# Fitting a minibinder to the loops of YigI

A protein surface that mixes greasy side chains with charges of both signs poses an awkward problem. A binder has to cover the nonpolar parts without leaving the nearby polar groups cut off from water and unpaired. The site in this example, formed by loops of the medium/long-chain acyl-CoA thioesterase YigI from Pseudomonadota, was such a surface. All structures and binding outcomes here came from computation, and none from measurement.

Target sequence: MSGTEFSAEDGRAAVEAIISRSPYLSWLGLSVSDLQLGRIAAKARWREEWVANPVIGQTQGGILASLVDFAANFALFGNMGRPVLTIDLRVDYHRVAVKGDLIAEGSLVKLGRQVSVCEGRILDEEGRLIASGRGTFLTAPAEKSK

Starting binder sequence: SQEGLRQKLLGQLRQLMEEQKNNLDLYLLIALIKQETDDPKADLPAVEKEIAKLKGVLASGLSNAEKIKETQKIVAAVMEANARYRRSQ

On the target, Asn53, Val55 and Ile56 lay in one stretch of loop, Arg95, Val96 and Val98 in another, and Glu126 and Arg128 in a third. The 89-residue binder faced them with helices 2 and 4 and the loop after helix 2. In each round, a script edited the running best, which was at first the starting design, and the variant was compared with it.

## Round 1

D39E, M79L and R86K were made together. The binder's loop residue Asp39 had formed salt bridges with the target's Arg95 and Arg128. On helix 4, Met79 had rested against the target's Val98, and Arg86 had paired with its Glu126 while lying near the like charge of its Arg128.

The combination was predicted to be severely harmful and was discarded. The variant could not be placed reliably on the target, so its contacts were unknown. Each edit preserved charge or nonpolar character, which suggested that side-chain length or shape mattered at one or more of these positions.

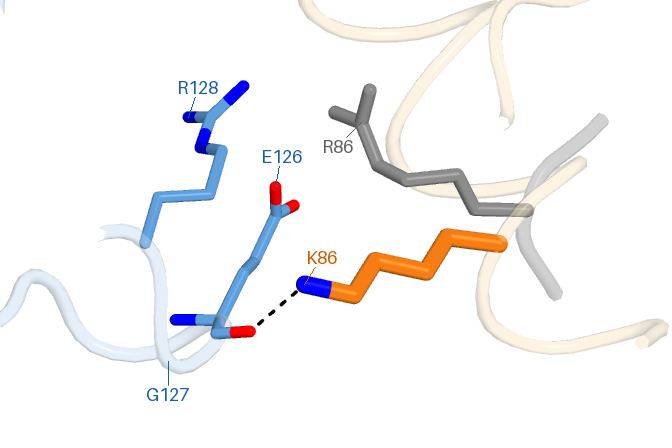
R86K beside the target's Glu126 and Arg128, with the old side chain gray, the new one orange and target residues blue, as in all close-ups. Each close-up shows one of several predicted models, with close polar atoms joined by dashes; the description keeps to bonds found in a majority of the models.

## Round 2

D25L and I68V came next. Asp25, on binder helix 2, had hydrogen-bonded to the target's Asn53 and leaned on its Val55. Ile68, on helix 4, had only grazed Val55.

The pair was predicted to be harmless but no improvement, so the running best stood. Leu25 gave up the hydrogen bond and lay against the target's Val55 and Ile56, while Val68 remained peripheral. The binder's Gln72 also gained packing on Val55, and its Glu36 lost a salt bridge to the target's Arg128. Added nonpolar contact may have offset the polar losses.

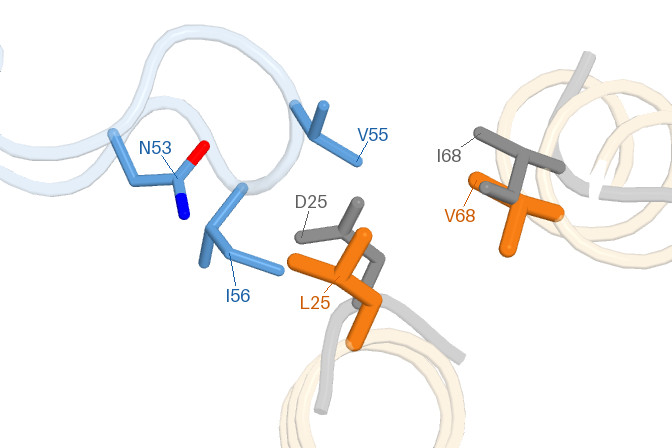
D25L and I68V with the target's Asn53, Val55 and Ile56.

## Round 3

D25N and L29H altered neighboring turns of helix 2. Asp25 had met the target's Asn53 and Val55, and Leu29 had packed against its Ile56.

The prediction was of great harm, and neither edit was kept. No trustworthy bound arrangement emerged. Placing a polar histidine ring against isoleucine was one plausible cause, although the effect of Asn25 could not be separated from it.

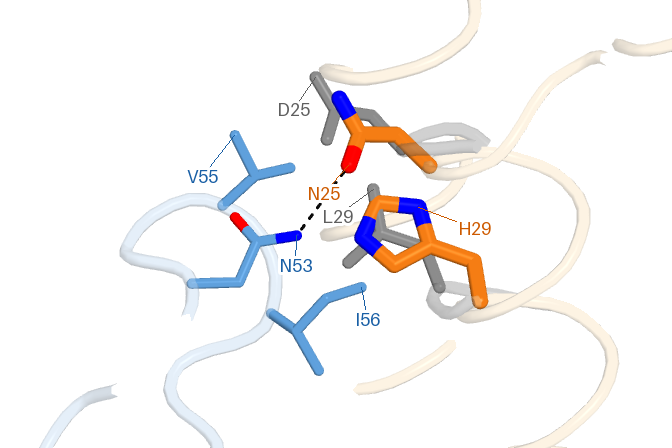
D25N and L29H near the target's Asn53, Val55 and Ile56.

## Round 4

D25G, made alone, removed the binder side chain that had reached the target's Asn53 and Val55.

This edit was predicted to be harmful and was dropped, with the binding geometry left uncertain. Since the Leu25 variant had managed without the hydrogen bond, the likelier explanations were lost packing on Val55 or glycine's tendency to loosen a helix.

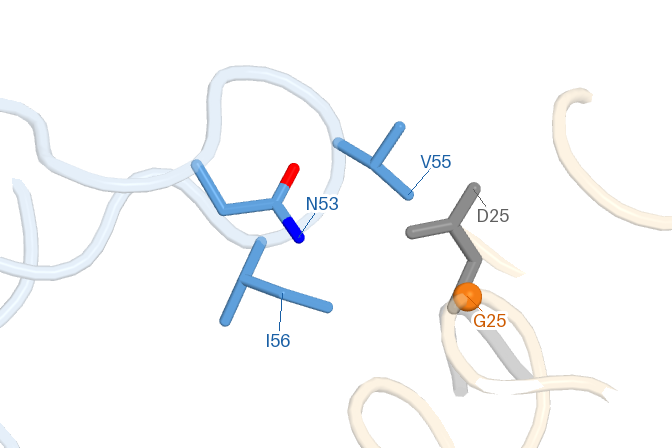
D25G with the target's Asn53, Val55 and Ile56.

## Round 5

L29I, L32M and Q35D ran along the binding face of helix 2. Leu29 had touched the target's Ile56, and Leu32 had nestled among its Ile56, Val96 and Val98. Gln35 had lain against the target's Arg95 and Val96, hydrogen-bonding to the backbone of the latter.

Together they were predicted to be very harmful, and the starting design remained the running best. The model found no convincing placement. The reshaped nonpolar side chains may have fitted poorly, or the shorter aspartate may have been unable to replace glutamine's backbone bond.

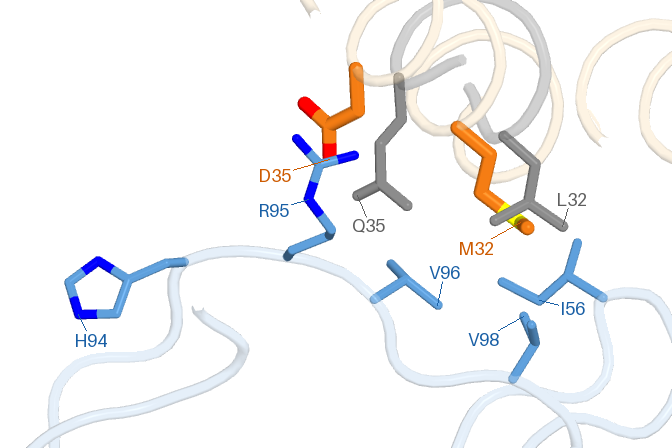
L32M and Q35D among the target's Ile56, Arg95, Val96 and Val98.

## Round 6

D39N exchanged a carboxylate for an amide of nearly the same size. The binder's Asp39 had been paired with the target's Arg95 and Arg128.

Small as it was, the edit was predicted to be severely harmful and was rejected. There was no dependable complex to inspect, but with shape almost unchanged, the natural inference was that these arginines needed a negative partner here.

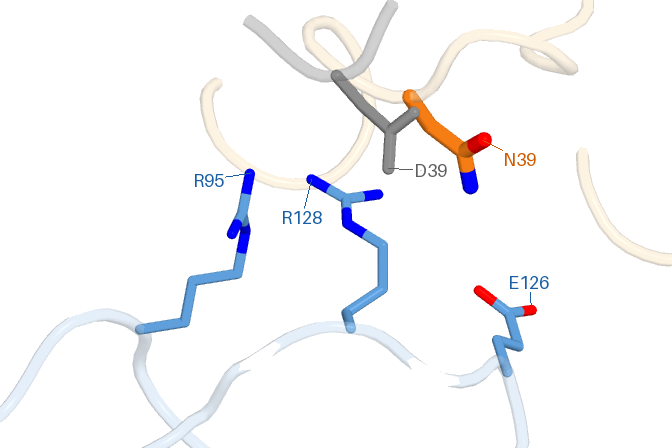
D39N beside the target's Arg95 and Arg128.

## Round 7

A31F on helix 2 and A83Y on helix 4 replaced alanines with aromatic residues. Neither alanine had kept steady contact with the target.

The pair was predicted to be helpful, and the variant became the running best. Phe31 packed on the target's Val96 and Tyr83 on its Glu126. The rings probably covered surface that methyl groups could not reach, though the round did not show how much each contributed.

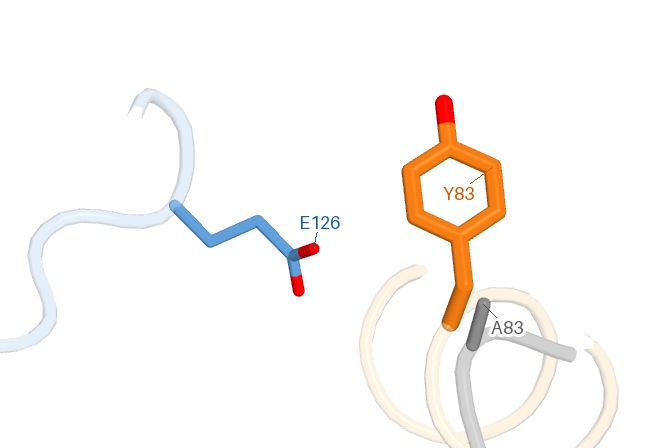
A83Y next to the target's Glu126.

## Round 8

M79K and Y83A both fell on helix 4, where Met79 had contacted the target's Val98 and Tyr83 its Glu126.

Harm was predicted, and both edits were set aside. Lys79 still lay against Val98 but brought a positive charge close to the target's Arg128, while Ala83 scarcely reached Glu126. Repulsion, lost packing or both could have been responsible.

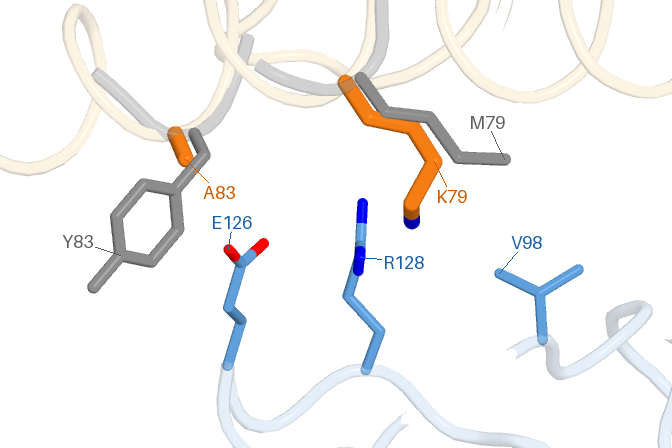
M79K and Y83A with the target's Val98, Glu126 and Arg128.

## Round 9

I68M, Y83M and R86Q were combined on helix 4. Ile68 had brushed the target's Val55, Tyr83 had rested on its Glu126, and Arg86 had both packed and paired with that glutamate, close to the target's Arg128.

The set was predicted to be harmful, leaving the running best unchanged. Met68 remained marginal, Met83 had no lasting contact, and Gln86 only skimmed Glu126 and Arg128. The binder's Leu29 gained contact with Val55. Losing the hold on Glu126 apparently outweighed any relief from removing a positive charge near Arg128.

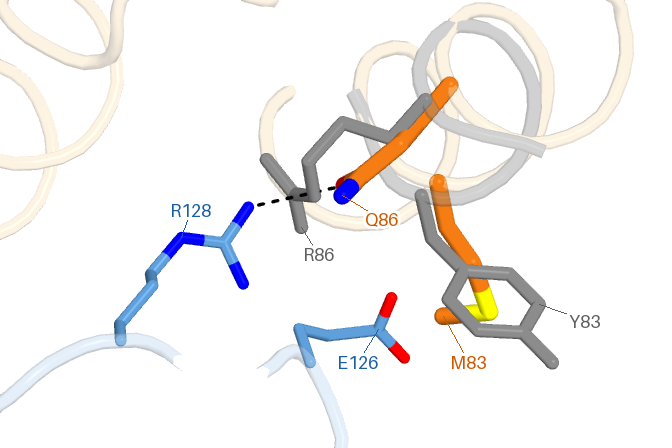
R86Q and Y83M near the target's Glu126 and Arg128.

## Round 10

L28G stripped away a helix 2 side chain that had packed against the target's Ile56.

The edit was predicted to be helpful and was carried forward. Gly28 hardly touched Ile56, and the binder's Leu29 shifted its contact from Ile56 to the target's Val55. Removing bulk may have let the helix settle more comfortably against this loop, but the contacts alone did not explain the gain.

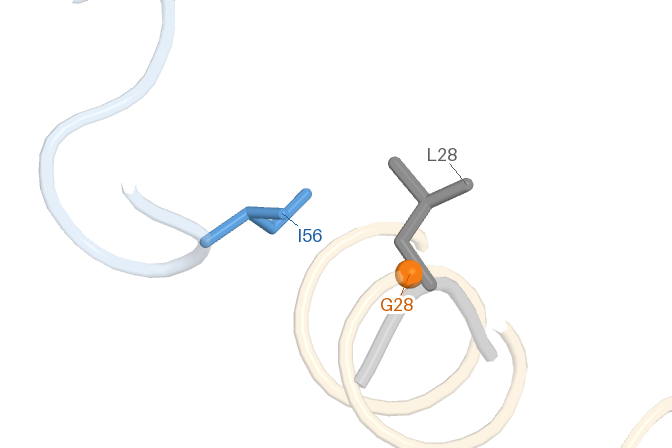
L28G beside the target's Ile56.

## Round 11

Q2N shortened a side chain on binder helix 1 that had made no regular contact with the target.

It was predicted to be harmless, with no real benefit, and was not retained. Asn2 likewise stayed out of the interface, which probably explained the indifference.

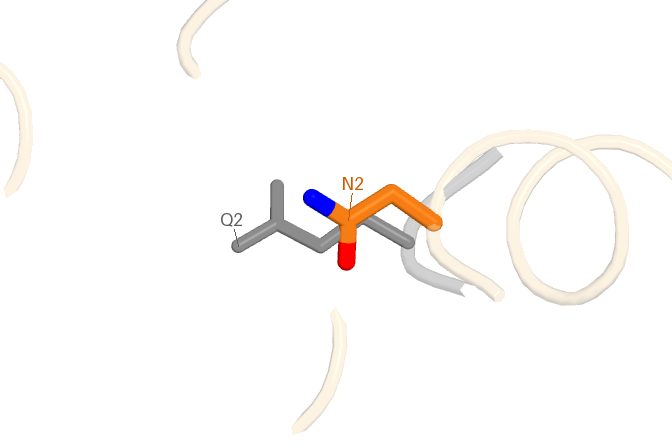
Q2N, with no target residue close enough to be drawn.

## Round 12

Q15E on helix 1 and A52E on helix 3 accompanied Y83A. The binder's Gln15 and Ala52 had lacked steady target contacts, whereas Tyr83 had lain against the target's Glu126.

The three edits were predicted to be harmless overall, and the running best was kept. Neither new glutamate engaged the target, and Ala83 only grazed Glu126. Unless the glutamates compensated, the tyrosine was dispensable in this background. That pointed tentatively to Phe31 as the benefit in round 7 and Lys79 as the liability in round 8.

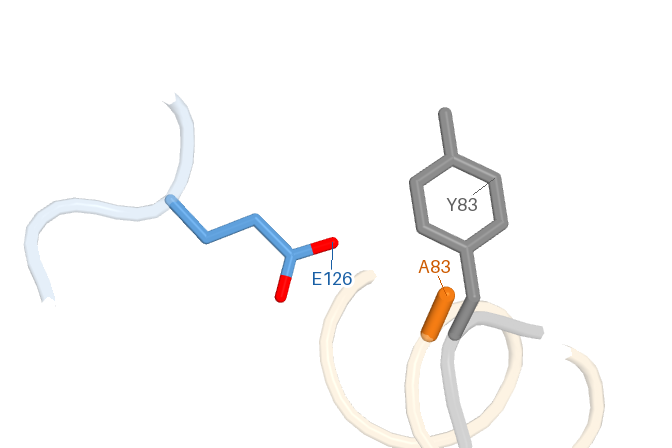
Y83A next to the target's Glu126.

## Round 13

L24Q, P40D and P45E were tried together. Leu24, on helix 2, had made only glancing contact with the target's Ile56. Pro40, in the following loop, and Pro45, on helix 3, had made no consistent contact.

This combination was predicted to be helpful and became the running best. Gln24 still only brushed Ile56, and neither acidic residue engaged the target, so the contacts offered no explanation. Altered backbone preferences or extra negative charge facing an arginine-bearing site were possibilities.

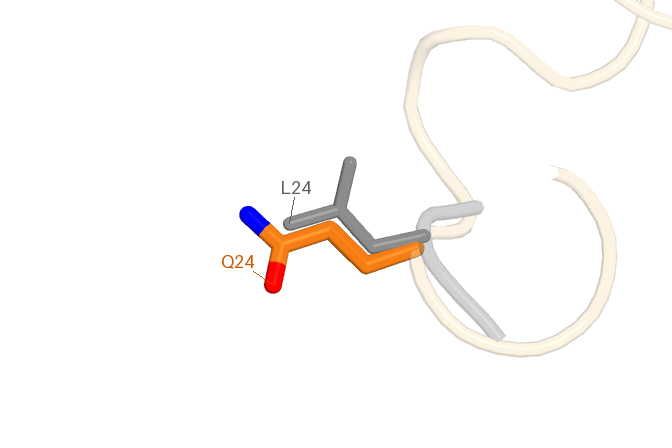
L24Q, with no target residue near enough to be drawn.

## Round 14

E36Y, D39L and R86E changed the binder's charged contacts. Glu36, on helix 2, and Asp39 had each formed salt bridges with the target's Arg95 and Arg128. Arg86 had paired with the target's Glu126, near its Arg128.

Severe harm was predicted, and the variant was abandoned. Tyr36 just reached the target's Val98, Leu39 lay against Arg128, and Glu86 formed a new salt bridge with Arg128. The binder's Met79 and Tyr83 lost their packing on Val98 and Glu126, respectively. An acid on helix 4 seemed a poor substitute for the original charge network.

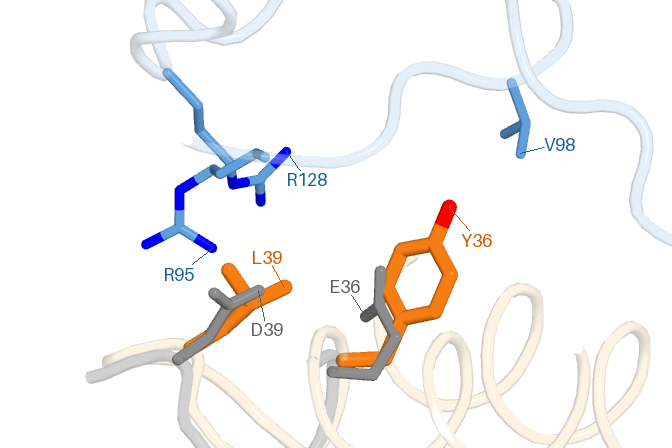
D39L and E36Y with the target's Arg95, Val98 and Arg128.

## Round 15

L29D and L32Y on helix 2 were joined by Y83W on helix 4. Leu29 had been resting on the target's Val55, Leu32 on its Ile56, Val96 and Val98, and Tyr83 on its Glu126.

These edits were predicted to be highly harmful and were not adopted. No credible binding position was found. A charge against valine and a large ring in the space occupied by Leu32 were both plausible causes, and a cost from tryptophan could not be excluded.

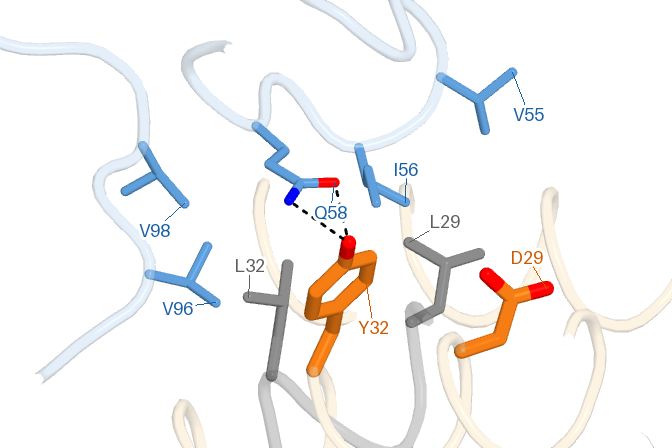
L32Y and L29D near the target's Val55, Ile56, Val96 and Val98.

## Round 16

L32A, on its own, trimmed the helix 2 side chain that had spanned the target's Ile56, Val96 and Val98.

The loss was predicted to be very harmful, so leucine stayed. Ala32 maintained no contact with the target. Leu32 therefore appeared to be a nonpolar anchor between the loops, consistent with the poor showing of the variants containing Met32 or Tyr32.

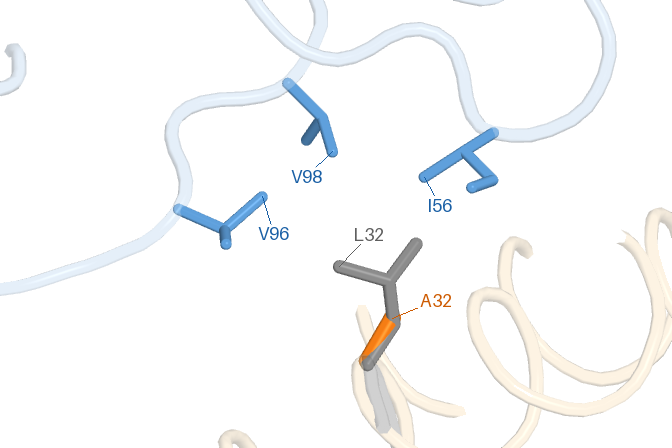
L32A amid the target's Ile56, Val96 and Val98.

## Round 17

G28A and E36M were paired on helix 2. Gly28 had been in slight contact with the target's Ile56, and Glu36 had formed salt bridges with its Arg95 and Arg128.

The pair was predicted to be severely harmful and was discarded. Met36 had no stable contact. Ala28 and the binder's Leu29 gained packing on Ile56, while Leu32 lost it. On helix 4, Arg86 gained packing on the target's Glu126 and Tyr83 lost it. The missing salt bridges were a likely cause, but the added methyl group at position 28 may also have disturbed the fit.

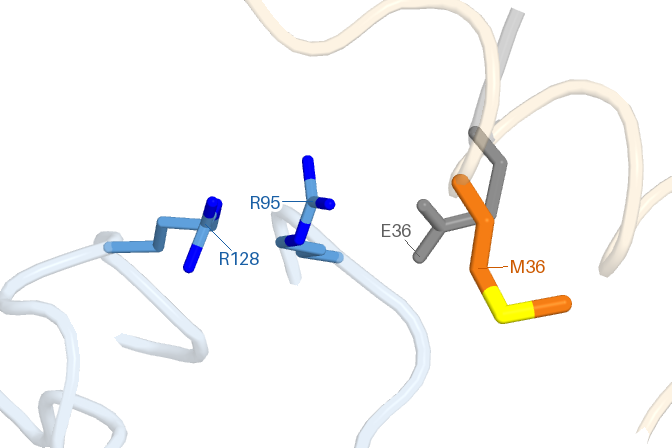
E36M beside the target's Arg95 and Arg128.

## The resulting design

The overall best was the design from round 13, carrying L24Q, L28G, A31F, P40D, P45E and A83Y. It was predicted to bind far better than the start, with a confidently modelled interface.

Final binder sequence: SQEGLRQKLLGQLRQLMEEQKNNQDLYGLIFLIKQETDDDKADLEAVEKEIAKLKGVLASGLSNAEKIKETQKIVAAVMEANYRYRRSQ

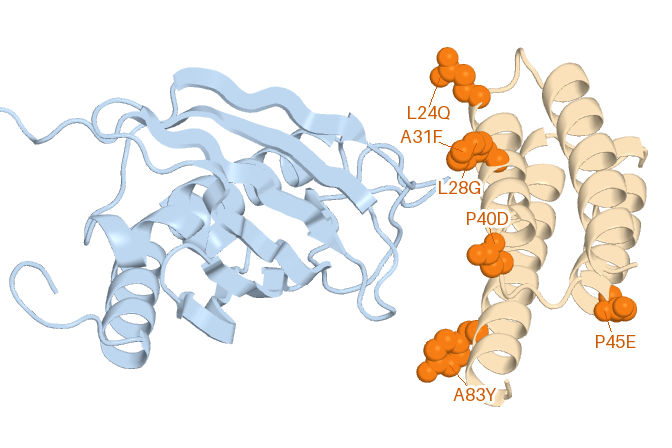
The whole final complex, with the target pale blue, the binder pale orange and side chains that differ from the start as orange spheres.

## What the target wanted

The predictions favored a nonpolar anchor flanked by acids. The binder's Leu32 filled the space among the target's Ile56, Val96 and Val98, while Asp39 and Glu36 paired with its Arg95 and Arg128. Single edits supported Leu32 and Asp39 directly, whereas the case for Glu36 rested on combined edits.

Around this center, the predictions favored nonpolar cover: binder Leu29 on target Val55, Phe31 on Val96 and Met79 on Val98. Binder position 25 accepted aspartate or leucine, and position 28 did better with glycine than leucine. The binder's Gln35 and Gln72 hydrogen-bonded to the target backbone at Val96 and Val55, and its Arg86 paired with Glu126, although none was tested alone. Tyr83 appeared optional.

The changes to avoid, by these predictions, were shrinking Leu32, neutralizing Asp39 and placing glycine at position 25. Less certainly, the predictions also disfavored removing the acid at 36, putting polar residues at 29, adding positive charge at 79 and replacing Arg86.